A tyrosine sits on a helix of the XRE family transcriptional regulator from Lachnospiraceae, with a methionine and an isoleucine about a turn away on either side. This patch and the loops near it are the site addressed here by a 126-residue nanobody. Every structure and every effect on binding described below is a computed prediction, not a measurement.

The target sequence: MVGKMPEFKDMLKYFRIKEGLSQSELAEKLGMSASRISMYEVGKREPDFESEEKIADFFNTDLNTLRGRDVETNSNKISDPDIRRIQRAREKMSEQEKSKMMKILEASFDDYFGDDFIDEDND

The starting nanobody: QVQLVESGGGLVQAGDSLRLSCAASGRTEFTATMAWFRQAPGKEREFVAAINLLEGNTYYADSVRGRFTISKDNAKNTVNLRMNSLKSEDTAIYYCAAGFILDPDDFEDEEEYSYWGQGTQVTVSS

Here is the predicted structure of the unmutated complex.
Amino acid sequence: MVGKMPEFKDMLKYFRIKEGLSQSELAEKLGMSASRISMYEVGKREPDFESEEKIADFFNTDLNTLRGRDVETNSNKISDPDIRRIQRAREKMSEQEKSKMMKILEASFDDYFGDDFIDEDND
Amino acid sequence: QVQLVESGGGLVQAGDSLRLSCAASGRTEFTATMAWFRQAPGKEREFVAAINLLEGNTYYADSVRGRFTISKDNAKNTVNLRMNSLKSEDTAIYYCAAGFILDPDDFEDEEEYSYWGQGTQVTVSS
């Protein structure tokens, strides 16, 4: 069974209704026009980053949630058993432990990790 | 993940009433809609009823309208299906489903629901 993936428009409507707000009331609280909120919810307008952050702060949520990325469906599950084990282990780690794990991976599999965060010379 | 557990199924006589319950647990904050579907032997699974958990609006298949009532218990995170005036054609496995669904046009579409219970058997004898 595969559920529909939520998008920003869906999450905005969800949070607004959950707070008991009309589009006009939400617009007033965010300092935006009611027309802009309406266009966001029908998907005819995309928020810029600053607007997204303002909305996320108002609903006391983060950008991943607002973008629908933390609303799990079975179709979004990582199917590789080894990757799922790694993911679950990381969820239990401190930021320091996560950083150590990445250093080990980057040192061991350098050809596959090209980014701005590389610390190959530590320990 | 959301886990759904149905209860309340059984064997009853035609004309009797029965109440099914579906308990939701886990990360339920994004289960915006819950529904009941049913599957009779040799038939495709069909929509029975849905409830929007945010606003409380209810929706019913024509075959059950007026006989079945879907309701929610916010305190227990459960959804109930009161089934009155049961008929032999109501015999089926009843499944609870949940999903992030905001558009009522999608409530009848089983593919929109991400989480499903194991089902509970309802048998209505003549």

The tyrosine is target Y14, and at the start the binder's E29, F30, L54, F100 and L102 all touch it. Numbering runs sequentially along each chain rather than following an antibody scheme. All mutations are in the binder, and each mutant is made from and compared with the baseline, the best design so far.

Q: What do E110S and Y113R, both in CDR3, do to the starting design?

A: The mutant is predicted to bind worse. E110 has no steady contact and Y113 only grazes target M1, so the old contacts do not explain the loss, and the mutant cannot be placed reliably.

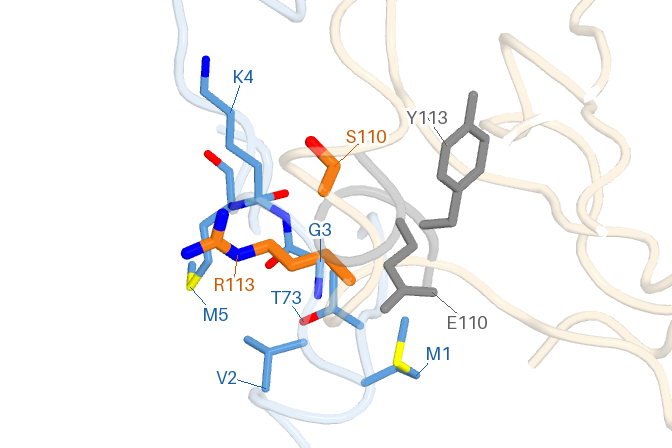
E110S and Y113R laid onto the baseline pose near target M1 to M5, with old side chains gray, new ones orange and target residues blue. The close-ups each come from a single predicted structure, whose polar contacts are dashed; some don't hold up in repeat predictions, and the text doesn't count them.

Q: How about F30V in CDR1 with E112Q in CDR3?

A: Predicted binding is worse. In the baseline, F30 nestles among target M11, Y14, T65 and V71, and E112 rests on target K4. Valine may be too small for that largely hydrophobic pocket, but the new pose is uncertain and either mutation could be responsible.

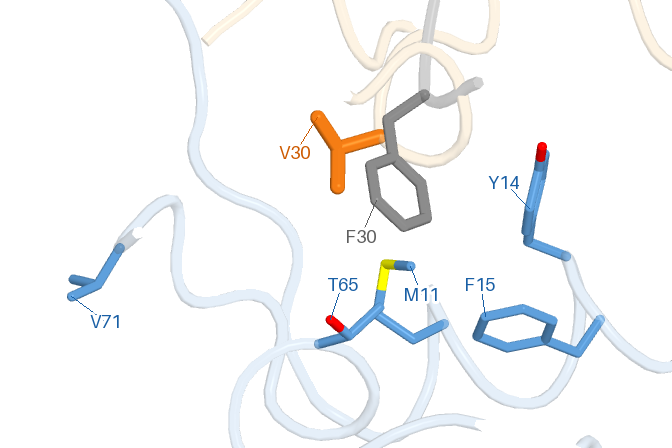
F30V among target M11, Y14, F15, T65 and V71.

Q: What follows from E29Q in CDR1 and L54F in CDR2?

A: This pair is predicted to bind worse, with no dependable pose. E29 hydrogen-bonds to target Y14 through its backbone, which glutamine could also do. L54 lies against target Y14 and I17, where a ring may be too bulky, though losing E29's charge could matter too.

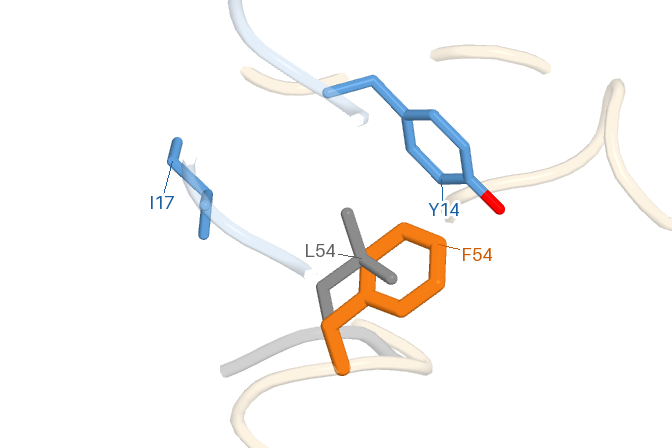
L54F beside target Y14 and I17.

Q: Suppose CDR3 takes F100W, L102F and S114Q?

A: Worse binding is predicted. F100 touches target P6, D10, M11, Y14 and V71, L102 meets target D10, K13 and Y14, and S114 skims target G3. Larger rings may crowd this stretch, although the mutant's placement is too unsure to tell.

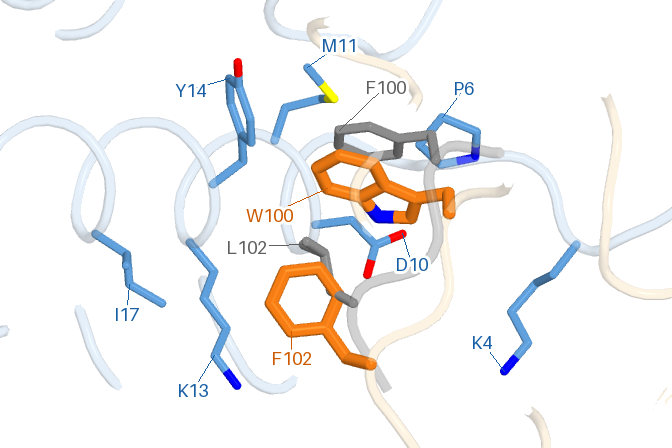
F100W and L102F near target P6, D10, M11, K13 and Y14.

Q: And F100L with Y113R, in the same loop?

A: It too is predicted to bind worse, and finds no clear pose. Leucine may not cover the surface that F100's ring does, but Y113R also appears in an earlier losing mutant and may share the blame.

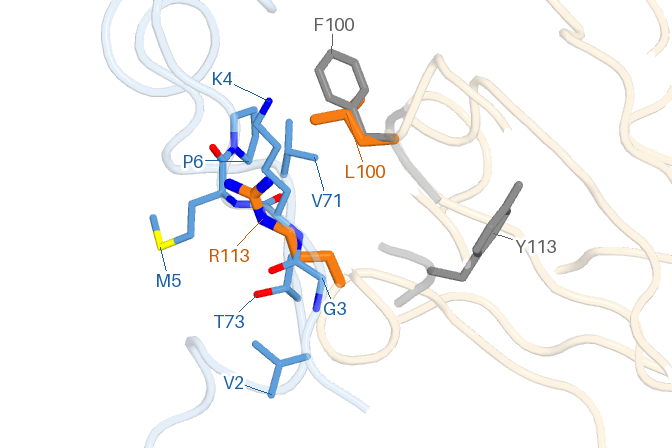
F100L and Y113R laid onto the baseline pose, with target V2 to P6, V71 and T73.

Q: What if F30V is paired with E111D in CDR3?

A: The prediction is again for worse binding, without a trustworthy pose. E111 only brushes target M1, V2 and G3, so suspicion falls on removing the F30 ring from its pocket.

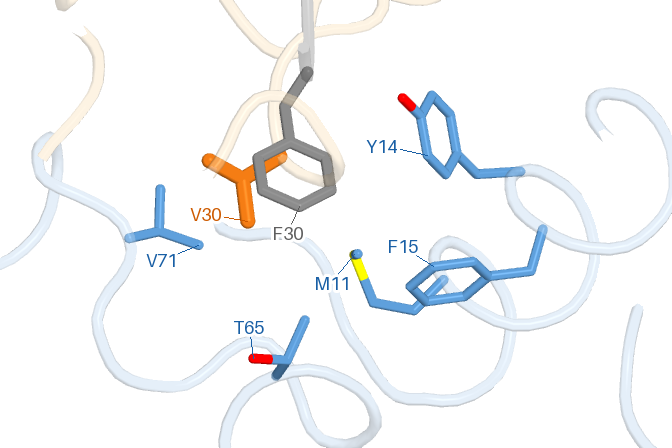
F30V with target M11, Y14, F15, T65 and V71.

Q: How do F30I and E111T compare with the baseline?

A: They are predicted to make binding worse, and leave the pose unresolved. Isoleucine is larger than valine but still branched and without a flat face, which suggests that hydrophobicity alone is not enough at position 30.

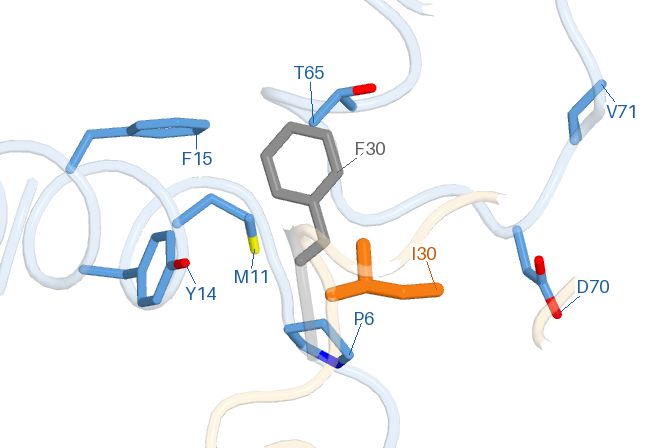
F30I near target M11, Y14, F15, T65 and V71.

Q: What comes of R27Y in CDR1 with I101L and S114N in CDR3?

A: This mutant is predicted to bind far better and becomes the baseline. R27 grazed target D70 and E72, whereas Y27 grazes target N74. N114 sits more firmly on target G3 than serine did, and position 101 still has no steady contact.

The pose also shifts. Binder T28 hydrogen-bonds to the backbone of target V71, E29 forms a salt bridge with target K18, and F100 leaves target D10, M11 and Y14 while gaining M5. The benefit may come from this reseating, and no single mutation can take the credit.

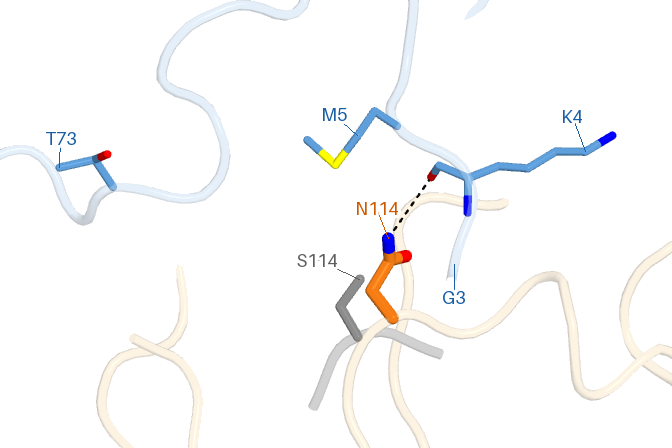
S114N beside target G3, K4, M5 and T73.

Q: What is the effect of D106G and E112R in CDR3?

A: Predicted binding is about the same, so the baseline stays. Position 112 gives up its salt bridge with target K4, and position 106 remains out of contact. Meanwhile L101 settles onto target K4, P6 and D10, perhaps offsetting the loss.

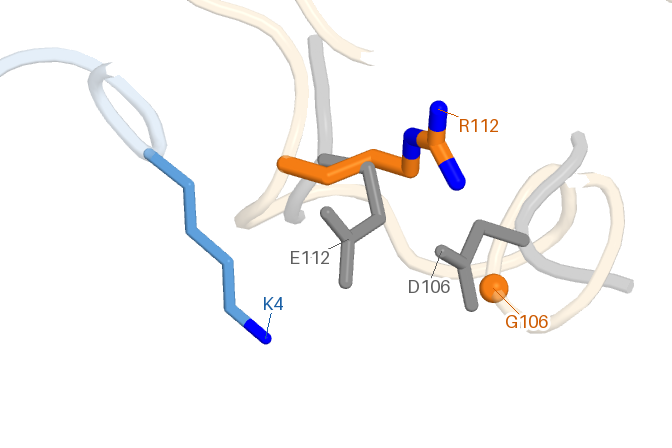
E112R and D106G with target K4.

Q: And if E112R comes with L102I, also in CDR3?

A: The result is predicted to bind better, and both mutations are kept. I102 touches target K13 and Y14 as leucine did, while R112 puts a positive charge close to target K4, normally a penalty. The gain may arise elsewhere: Y27 now lies against target V71 and E72, and binder Q1 forms a backbone hydrogen bond with that E72. However, the T28 bond and W116's contact with target M1 are lost.

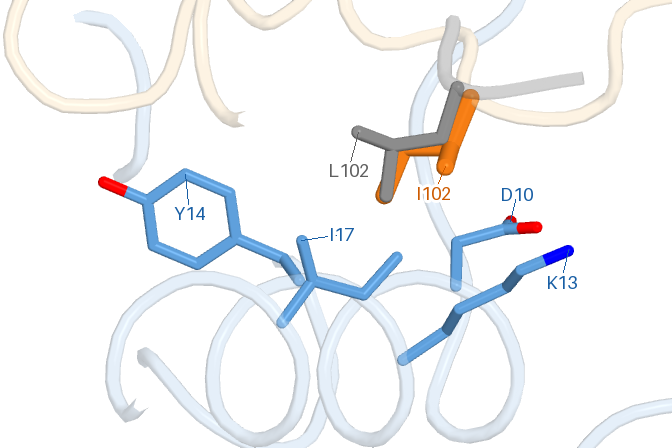
L102I near target D10, K13, Y14 and I17.

Q: How does CDR1 respond to Y27W and E29Y?

A: Far worse binding is predicted, with no reliable pose. Y27 lines target V71 to N74, where tryptophan may fit poorly, and a neutral tyrosine cannot replace E29's salt bridge with target K18.

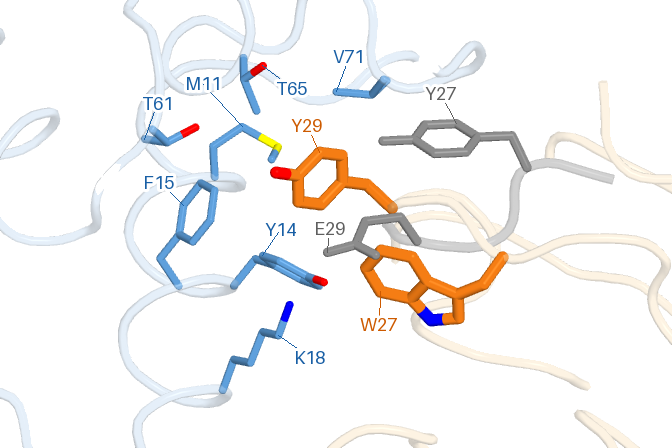
Y27W and E29Y laid onto the baseline pose, with target Y14, K18, T65 and V71.

Q: What about T31I in CDR1 with D106G?

A: This mutant is predicted to bind better and takes over as the baseline. Neither position has a steady target contact before or after, so the effect is probably indirect. L101 again gains target K4, P6 and D10, possibly because glycine lets CDR3 bend. The R112 side chain moves clear of the like-charged target K4, and I102 lets go of target Y14.

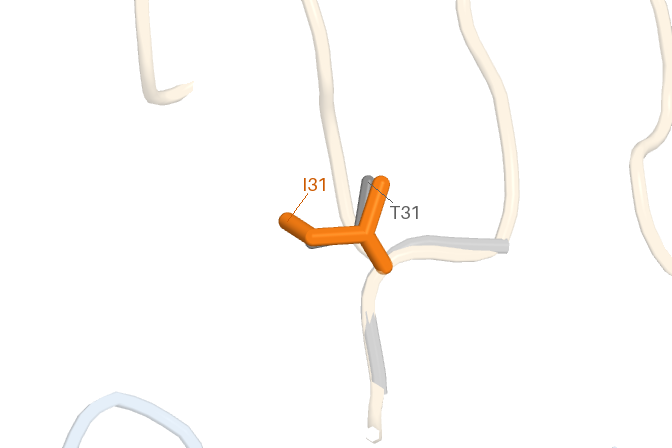
T31I, with no target residue close enough to draw.

Q: Where do Y27R, L101V and I102P lead?

A: To worse predicted binding. Of target V71 to N74, R27 holds only T73. The shorter V101 keeps only target K4, and P102 trades target K13 for D10. Binder E55 gains a salt bridge with target K13, but E29 loses its own with target K18. Thinner packing in both loops is a plausible cause.

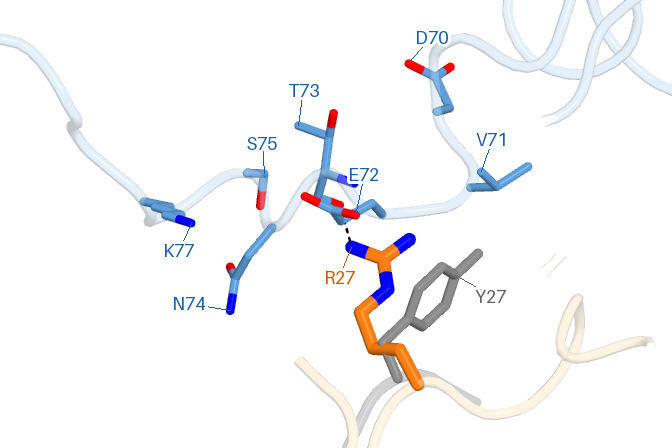
Y27R along target D70 to S75 and K77.

Q: What happens with Y27W plus N114S and Y115R in CDR3?

A: The mutant is predicted to bind far worse. W27 misses target V71, and both position 114 and R112 lose their hydrogen bonds to the backbone of target K4. R115 replaces tyrosine's hydrogen bond and packing at target E72 with a salt bridge, which apparently does not compensate.

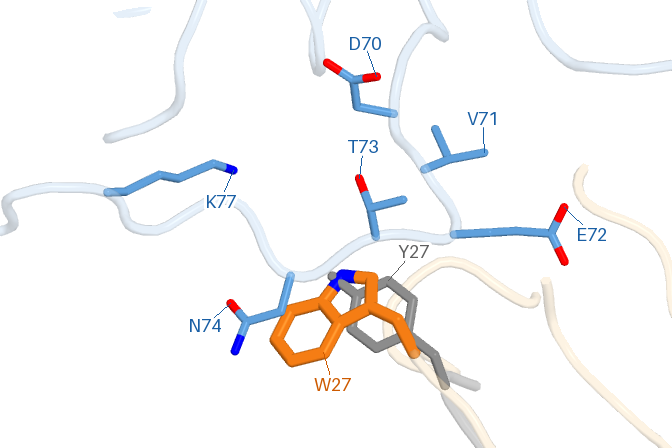
Y27W along target D70 to N74 and K77.

Q: How does Y27R fare alongside N114Q?

A: Predicted binding is far worse. R27 hydrogen-bonds to the backbone of target T73 but loses target V71. Q114, one carbon longer than asparagine, bonds to the backbone of target G3 instead of K4, and R112's backbone bond to that K4 disappears. Side-chain length may matter here.

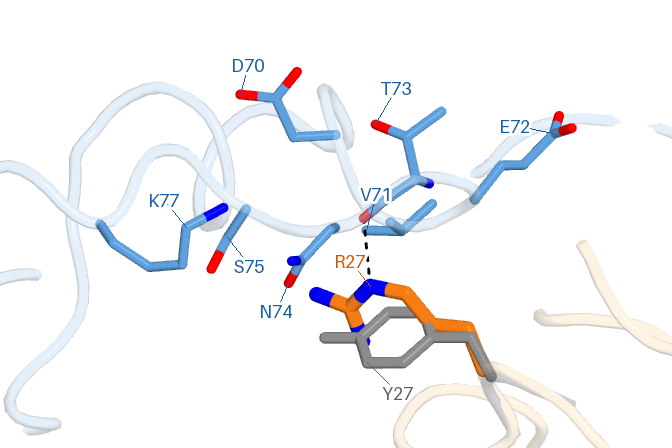
Y27R beside target V71, E72, T73 and N74.

Q: And Y27R with I102V?

A: This one is also predicted to bind far worse. V102 still touches target K13, while R27 again gains the bond to target T73 and loses target V71. That points toward the missing tyrosine ring, though valine may contribute.

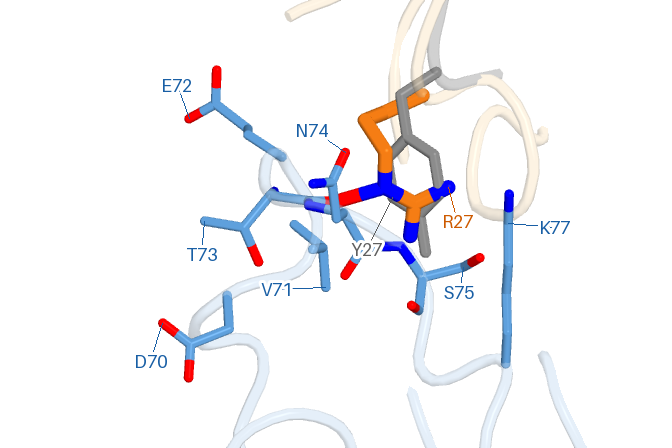
Y27R facing target D70 to S75 and K77.

Q: What do E29L in CDR1 and G106L in CDR3 bring?

A: Binding is predicted to get worse. L29 keeps the backbone bond to target Y14 but cannot form a salt bridge with target K18. L106 makes no steady contact, yet L101 lifts off target K4, P6 and D10, consistent with glycine having shaped the loop.

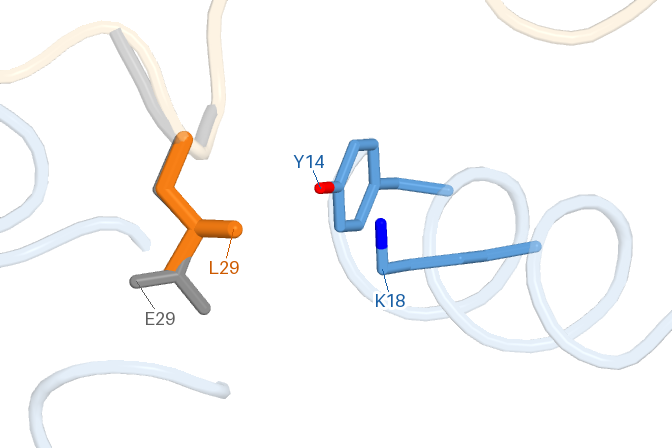
E29L with target Y14 and K18.

Q: What results from F30Y in CDR1 and Y113W in CDR3?

A: Predicted binding is essentially unchanged, and the baseline stands. Y30 touches the same target residues as F30 (M11, Y14, F15, T65 and V71), suggesting that either ring fits, and position 113 stays peripheral. I102 gains target Y14 and I17, while E111's backbone bond to target K4 and Y115's packing against target E72 are lost.

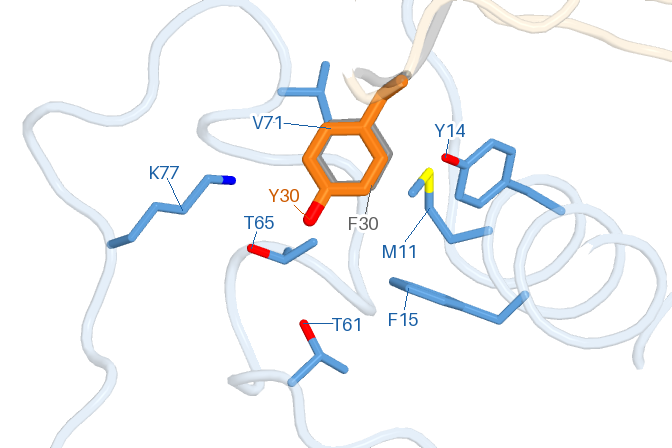
F30Y among target M11, Y14, F15, T65 and V71.

The best design carries R27Y, T31I, I101L, L102I, D106G, E112R and S114N. It is predicted to bind far better than the start, with a confidently modelled interface.

Its sequence: QVQLVESGGGLVQAGDSLRLSCAASGYTEFIATMAWFRQAPGKEREFVAAINLLEGNTYYADSVRGRFTISKDNAKNTVNLRMNSLKSEDTAIYYCAAGFLIDPDGFEDEERYNYWGQGTQVTVSS

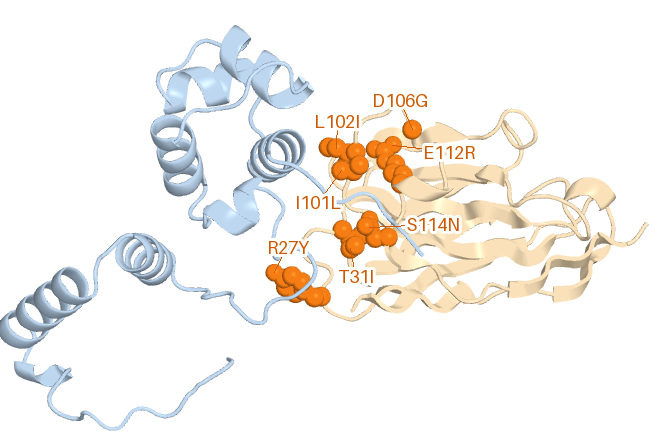
The final complex, with the target pale blue, the binder pale orange and side chains that differ from the start as orange spheres.

Around target Y14, the predictions favor phenylalanine or tyrosine at binder position 30, glutamate at 29 to pair with target K18, leucine at 54 against target I17, and an aliphatic residue such as isoleucine at 102 against target K13. Along target V71 to N74 they favor tyrosine at 27, supported by F100 and Y115. At the target's N-terminal loop they favor hydrogen bonds to the K4 backbone, from N114 and the main chain of binder residues 111 and 112, along with leucine at 101, whose packing accompanies glycine at 106.

Because the mutations come in groups, the warnings are inferences. The predictions disfavor valine or isoleucine at 30, arginine or tryptophan at 27, loss of the charge at 29, resizing F100, and a shorter or longer side chain in place of N114.